# A nanobody against an Aquisalimonas receiver domain, change by change

The starting design was a 118-residue nanobody, modelled against a response regulator receiver domain-containing protein from Aquisalimonas. Nobody measured binding here; all structures and outcomes came from computational prediction.

Target sequence: MASDRIEPVSIVVVDDAKFTLEMLRRVLETTGYTDIRIARSAAEALAMLGERQADILLADWLMPEMDGLGLTREVRAQDAGSGHRTSIILLSGKEEAGALTEAYASGVDHFVTKSPDSEALLEAVRVAVDRIGGSPK

Starting nanobody: QVQLVESGGGLVQAGGSLRLSCAASGSTSGIDGMGWYRQAPGKERELVAAIIKTWGLTYYADSVKGRFTISRDNAKNTVYLQMNSLKPEDTAVYYCAADVKGTGVMYWGQGTQVTVSS

Modelled complex:
């Protein structure tokens, strides 16, 4: 029995840099994802998720006011109230590598190190999409 | 608080080349993404090419792949667009753009005209 999903995968991308958000949206669109919302802050992302849940949150780690770890904790709190689990992919530079234990403790599902090759990003998204289906093994 | 100044536009015959430059000045330390948009008369502004420092990522629109090359001199906070094999369809105003992490602000240059005659 195949897991059938009739709605497109919903992705929220959050980064405080508008140009970076446009680039990431285009990478995802070129791959075939069609339900992409962009947020310029953790607060904006939380508001979007509160209005309509997402399957995947792609979040930059370093952001002003509330960073990606803070956002993760807030999303986990929202999810606990609804029974939904957002798949959270944190986008990091190499300088954040020393904090991975804290990030997993906060509820992050995957890390992607920023690199010129988008394959790692797209693979993390693909893995997250596979988990949404809940297909029997 | 970032100023972007484009240069290098002009008139060129089809098949020719131009090199655009965009120099950033002011509060430039947080600039991460820089790139080029273009807008032809009656069309929406479209992203042509971009480079993002923290990702090391470059992007090209399908219409310019293989003909245009973006590069960046981080020490000078300058981005370049080498445009080869130009076509009349490349005629547009080209705008430099940059974003600064931590501000949520995207900065734009005044634009430089590129005209490709057949």
């Amino acid at each position: 029995m195949a897991s059938d999903r009739i709605e497109p995968v919903s992705i929220v991308v959050v980064d405080d840099a508008k140009f970076t958000l446009e680039m990431l949206r285009r990478v995802l669109e070129t791959t075939g994802y069609t339900d992409i919302r962009i947020a310029r802050s953790a607060a904006e992302a939380l508001a979007m998720l509160g209005e309509r849940q997402a399957d995947i949150l792609l979040a930059d780690w370093l952001m002003p006011e509330m960073d990606g770890l803070g956002l993760t904790r807030e999303v986990r709190a929202q999810d606990a109230g609804s029974g939904h689990r957002t798949s959270i992919i944190l986008l990091s530079g190499k300088e954040e590598a020393g904090a991975l234990t804290e990030a997993y403790a906060s509820g992050v599902d995957h890390f992607v190190t920023k690199s010129p090759d988008s394959e790692a990003l797209l693979e993390a998204v693909r893995v997250a999409v596979d988990r949404i289906g809940g297909s029997p093994k | 608080q970032v100023q972007l100044v484009e240069s290098g536009g002009g008139l060129v015959q089809a098949g020719g080349s131009l090199r655009l430059s965009c120099a950033a000045s002011g509060s430039t330390s947080g600039i991460d993404g820089m790139g080029w948009y273009r807008q032809a008369p009656g069309k929406e502004r479209e992203l042509v090419a971009a480079i993002i420092k923290t990702w090391g990522l470059t992007y090209y629109a399908d219409s310019v792949k293989g003909r245009f090359t973006i590069s960046r001199d981080n020490a000078k906070n300058t981005v370049y667009l080498q445009m080869n094999s130009l076509k009349p369809e490349d005629t547009a105003v080209y705008y430099c753009a940059a974003d600064v992490k931590g501000t949520g602000v995207m900065y734009w240059g005044q634009g430089t005209q590129v005209t490709v005659s057949s």

Residues are numbered sequentially along each chain, not by an antibody scheme. The nanobody surrounded F19, on a target helix, with its own Y37, L47, A50, D99 and M106. Its CDR2 loop lay along the same helix, covering target T20, M23, L24 and R26. From CDR3, K101 formed salt bridges with the target's D15, D16 and D60.

Each design was made from, and compared with, the best one up to that point, called the reference.

## CDR2 and the surface around target M23 and P116

The first design changed T to V at position 58 in CDR2, where the threonine only grazed target M23. This was predicted to be neutral, and the reference stayed as it was. Valine made no consistent contact, suggesting that this side chain contributed little to the interface.

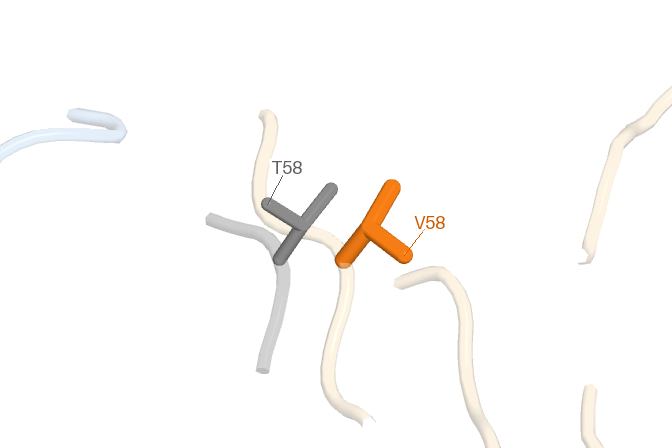
T to V at position 58, with the old side chain in gray and the new in orange; target residues, blue in close-ups, are too distant to appear here. Here and below, any dashes link polar atoms that lie close in one sampled model; the discussion ignores those that don't recur across predictions.

Next door, L to R at position 57 replaced a leucine resting against target M23. The change was predicted to be beneficial and became part of the reference. Arginine kept that contact, reached target P116 and formed a hydrogen bond with target S118. Its long stem probably did the leucine's job while its polar tip found an additional partner.

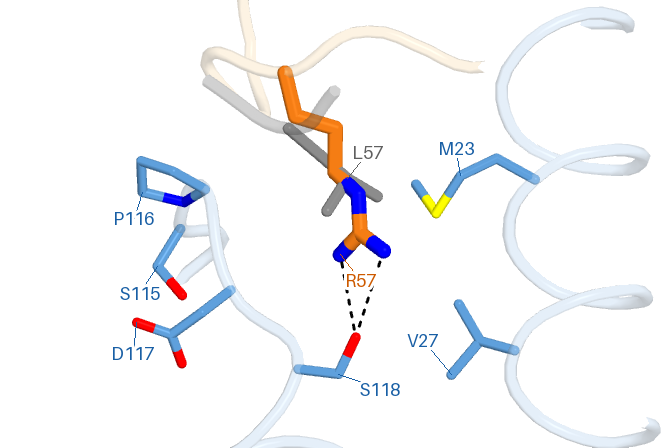
L to R at position 57, with target M23, P116 and S118.

Two glycines were then replaced together: G to N at position 35 in CDR1, which brushed target F19, and G to Y at position 56 in CDR2, which brushed target P116. The pair was predicted to be strongly deleterious and was dropped. The asparagine pressed against F19, and the tyrosine against target S115 and P116. Meanwhile, binder L47 lost target E22, binder A50 lost F19, and binder D62 lost its salt bridge to target R26. The added bulk may have shifted the nanobody, though either change could have been responsible.

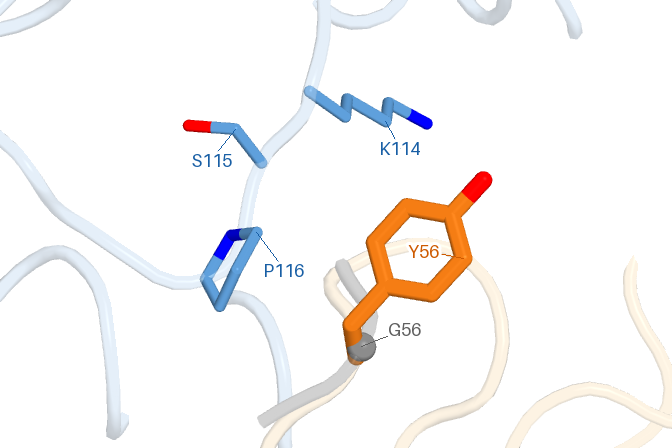
G to Y at position 56, with target K114, S115 and P116.

Another design combined W to Y at position 55 with G to R at position 56. The tryptophan lay across target T20, M23, L24, L91 and K114, while the glycine hardly reached P116. Predicted to be beneficial, both changes joined R57 in the reference. Tyrosine kept all those contacts except L91, and the new arginine lay against P116 and hydrogen-bonded to the backbone of target K114. A smaller ring apparently sufficed here, but the gain could not be assigned to either change alone.

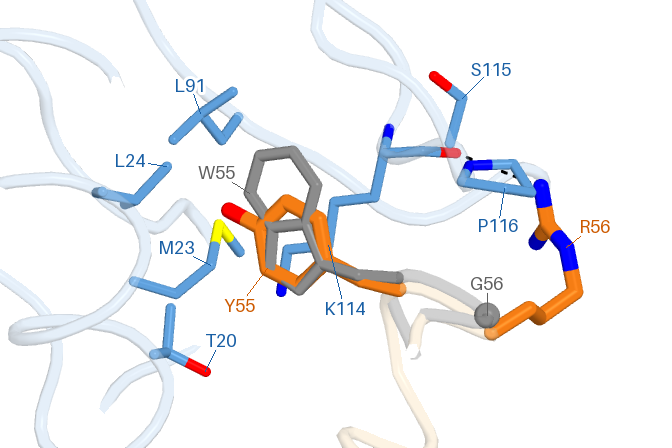
W to Y at position 55 and G to R at position 56, with target T20, M23, L24, K114 and P116.

## Along the target helix

In the reference, binder I52 sat against target F19 and M23. Changing I to W at position 52 was predicted to be strongly deleterious. The nanobody could no longer be placed reliably on the target, leaving no contacts to interpret. The large, rigid indole may simply have been too big for the space beside the helix.

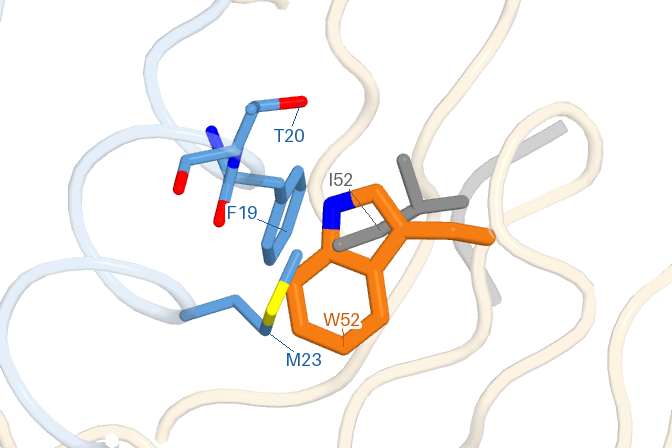
I to W at position 52, with target F19, T20 and M23.

Y to E at position 59 came together with D to F at position 99. The tyrosine touched target M23 and R26; the CDR3 aspartate touched target A17, K18 and F19 and hydrogen-bonded to the backbone of the latter two. The predicted effect was highly deleterious. Glutamate retained only M23, while phenylalanine touched target D16, A17 and F19 without the hydrogen bonds. Binder Y60 gained a backbone hydrogen bond to R26, but binder Y55 and A97 lost target L24 and F19, respectively. Leaving the target backbone without its partner was a plausible cost, as was removing the ring at position 59.

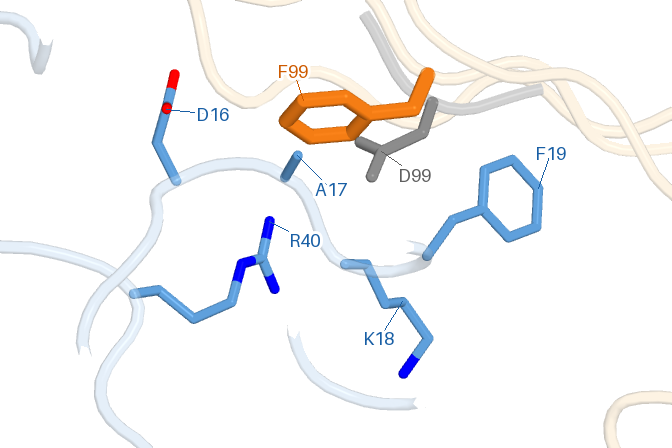
D to F at position 99, with target D16, A17, K18 and F19.

Y to N at position 55 replaced the ring covering target T20, M23, L24 and K114 with a short amide. This was predicted to be severely deleterious, and no dependable binding arrangement emerged. Since tryptophan and tyrosine had both been accommodated, the patch probably needed a broad side chain to cover its nonpolar surface.

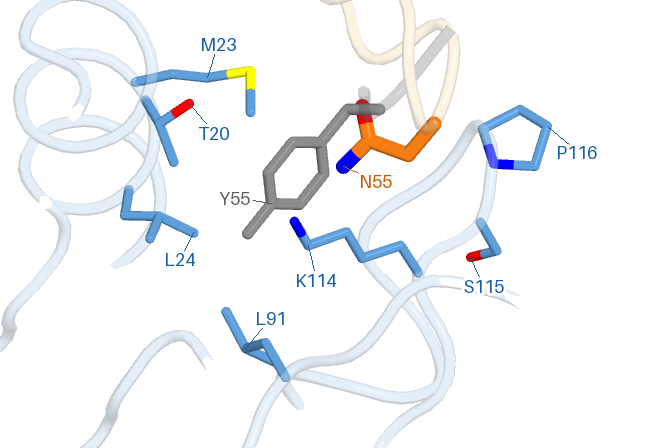
Y to N at position 55, with target T20, M23, L24 and K114.

The next design paired I to T at position 52, against target F19 and M23, with V to I at position 105, a CDR3 site with no stable target contact. Together they were predicted to be strongly deleterious. Threonine still touched both residues, and the new isoleucine just reached target R40. Binder T54 settled against target K114, while binder Y55 lost M23. A hydroxyl between two hydrophobic side chains could have been costly, although the change at position 105 could not be ruled out.

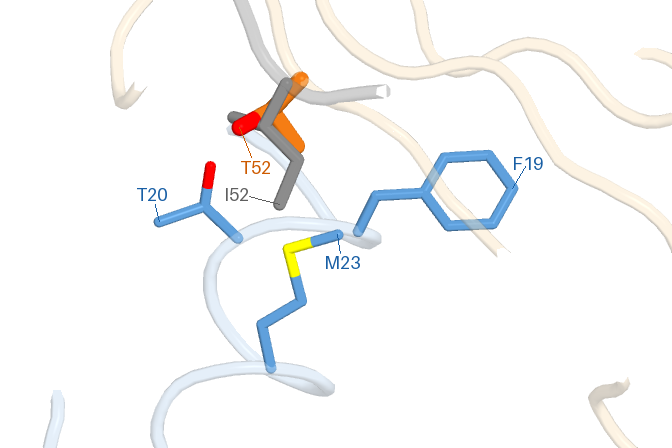
I to T at position 52, with target F19, T20 and M23.

## The target's acidic cluster

K to Y at position 101 removed the lysine that bridged target D15, D16 and D60, and that also sat near the positive charge of target K114. The prediction was deleterious. Tyrosine leaned on target L62 and binder T103 gained a backbone hydrogen bond to D16, but the salt bridges were gone. Pairing with the clustered carboxylates seemed to matter more than relieving any repulsion between the lysines.

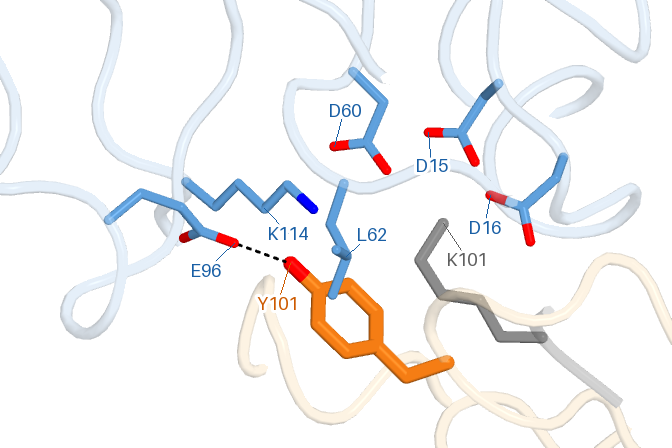
K to Y at position 101, with target D15, D16, D60, L62 and K114.

## Around target F19

I to V at position 52 trimmed one carbon from the side chain touching target F19 and M23. It came out as neutral in the prediction, so the reference kept isoleucine. Valine held both contacts, and binder Y59 gained a hydrogen bond to the F19 backbone and a contact with target E22. Valine resembles threonine in shape, so its tolerance supported the idea that this site preferred a compact, nonpolar residue.

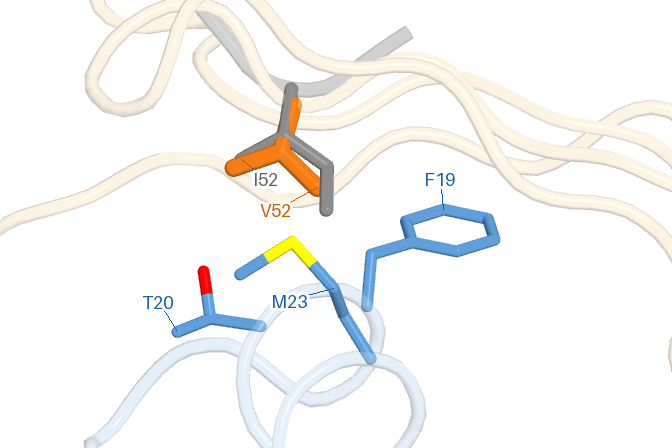
I to V at position 52, with target F19, T20 and M23.

In CDR1, G to F at position 33 put a ring where glycine had made only glancing contact with target F19. A strongly deleterious effect was predicted, and the nanobody's placement became uncertain. There may have been no room for the ring, or the loop may have depended on glycine's backbone freedom.

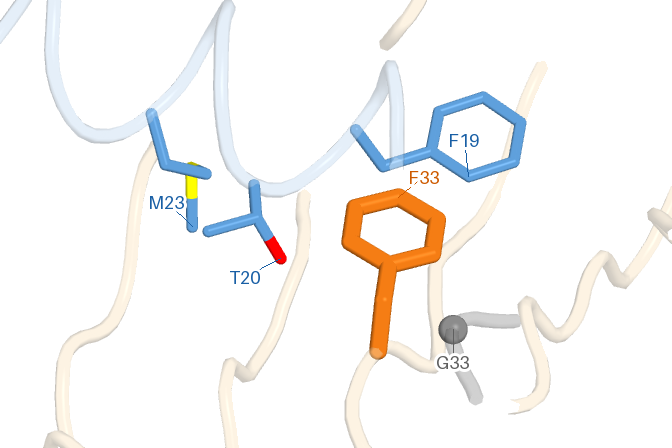
G to F at position 33, with target F19, T20 and M23.

D to Y at position 32 and T to I at position 54 altered two peripheral residues, the first skimming target A17 and T20 and the second target K114. This combination was predicted to be highly deleterious. Tyrosine only brushed A17, and isoleucine made firmer contact with K114. Farther away, binder K101 lost all its salt bridges to the acidic cluster. That indirect loss may explain the result, though which change caused it remained unclear.

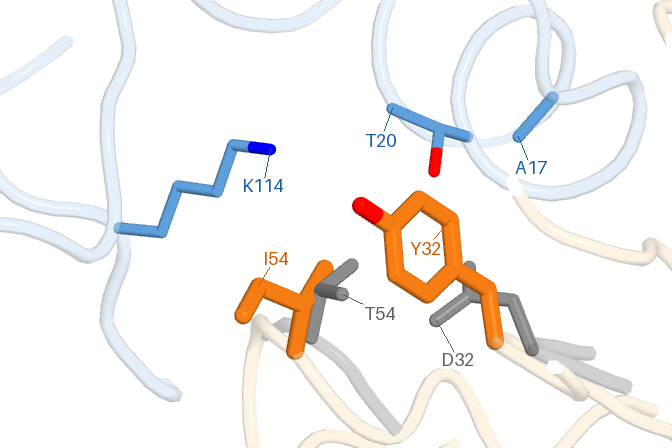
D to Y at position 32 and T to I at position 54, with target A17, T20 and K114.

A to V at position 50, against target F19, was tried with T to R at position 103, in light contact with target D16. The pair was predicted to be neutral and was not carried forward. Valine stayed on F19, and arginine formed no salt bridge despite the nearby acid. Binder Y59 and Y60 gained hydrogen bonds to target F19 and R26, respectively, while binder Y55 lost target L24. These small shifts may have offset one another.

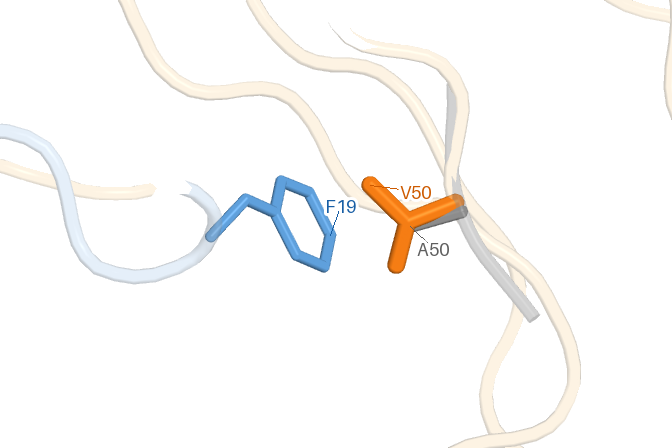
A to V at position 50, with target F19.

## The start of the target helix and its flanks

Y to D at position 55 and D to Q at position 99 changed both the ring over target T20, M23, L24 and K114 and the carboxylate holding the backbone of target K18 and F19. The design was predicted to be severely deleterious and yielded no trustworthy arrangement of the complex. Losing the ring might have been enough, as with asparagine earlier, so this said little about glutamine itself.

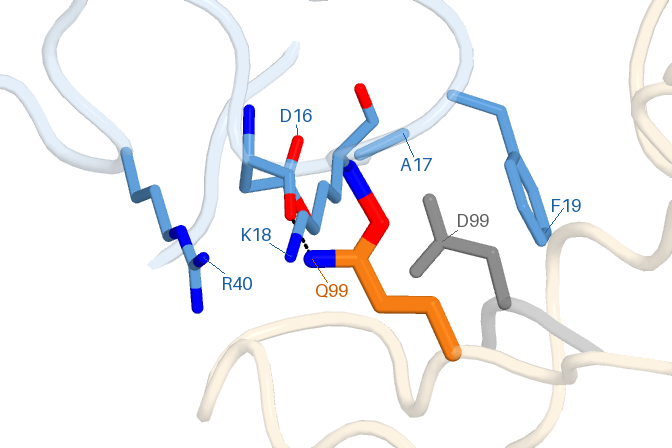
D to Q at position 99, with target A17, K18 and F19.

G to A at position 35 added a single methyl group where glycine scarcely met target F19. This was predicted to be deleterious. Alanine made fuller contact with F19, but binder L47 lost its own contact with that ring. As with asparagine at this position, the new side chain appeared to displace existing packing.

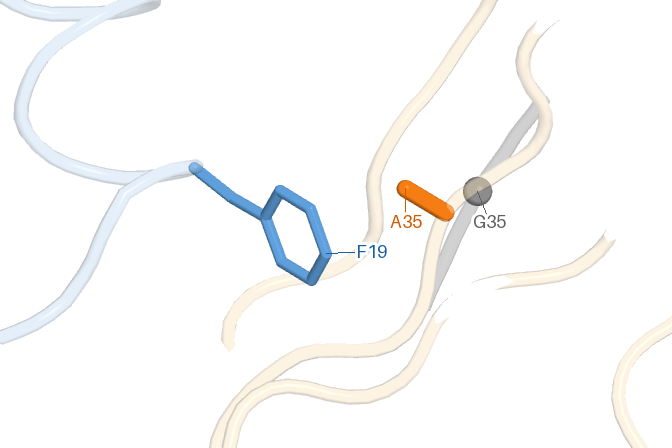
G to A at position 35, with target F19.

T to A at position 54, which grazed target K114, was combined with D to E at position 99, which lay against target A17, K18 and F19. The result was predicted to be beneficial, and this design became the reference. Alanine still grazed K114, and glutamate kept the aspartate's contacts, including its hydrogen bonds to the target backbone, while binder A97 lost F19. The contacts did not explain the gain. Carboxylates generally suit the exposed backbone NH groups at the start of a helix, and the longer one may have reached them more comfortably, but the alanine could also have contributed.

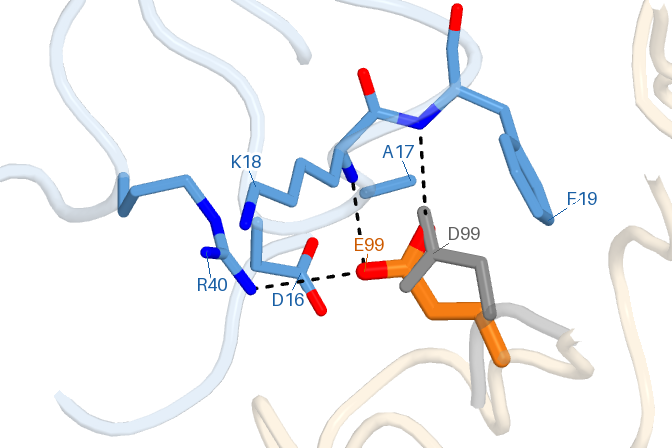
D to E at position 99, with target A17, K18 and F19.

## The whole interface

That design was the best overall. It carried T to A at position 54, W to Y at 55, G to R at 56, L to R at 57 and D to E at 99. Together these changes were predicted to be strongly beneficial relative to the start, and the interface was modelled with confidence.

Final nanobody: QVQLVESGGGLVQAGGSLRLSCAASGSTSGIDGMGWYRQAPGKERELVAAIIKAYRRTYYADSVKGRFTISRDNAKNTVYLQMNSLKPEDTAVYYCAAEVKGTGVMYWGQGTQVTVSS

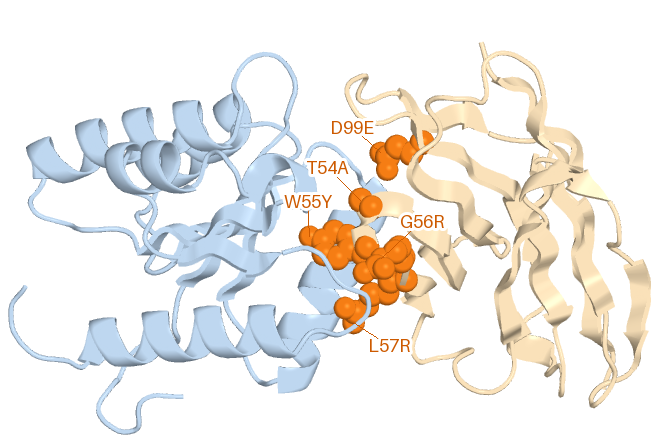
The final complex, with the target in pale blue, the nanobody in pale orange and the side chains that differ from the start as orange spheres.

The predictions favored a binder that enclosed target F19 without crowding it. Binder Y37, L47, A50, I52 and M106 lined that pocket, with isoleucine or valine suiting position 52 and glycine preferred at 33 and 35. In CDR2, they favored an aromatic ring at 55 and an arginine at 57 reaching target P116 and S118. Binder A54 and R56 were favored only as members of pairs, while binder Y59 and D62 held target R26.

In CDR3, the best-predicted designs had an acidic side chain at 99 for the backbone of target K18 and F19, and lysine at 101 for target D15, D16 and D60. The predictions argued against added bulk at binder positions 33 and 35, a very large or possibly a polar residue at 52, a short polar residue at 55, and changes that cost K101 its salt bridges.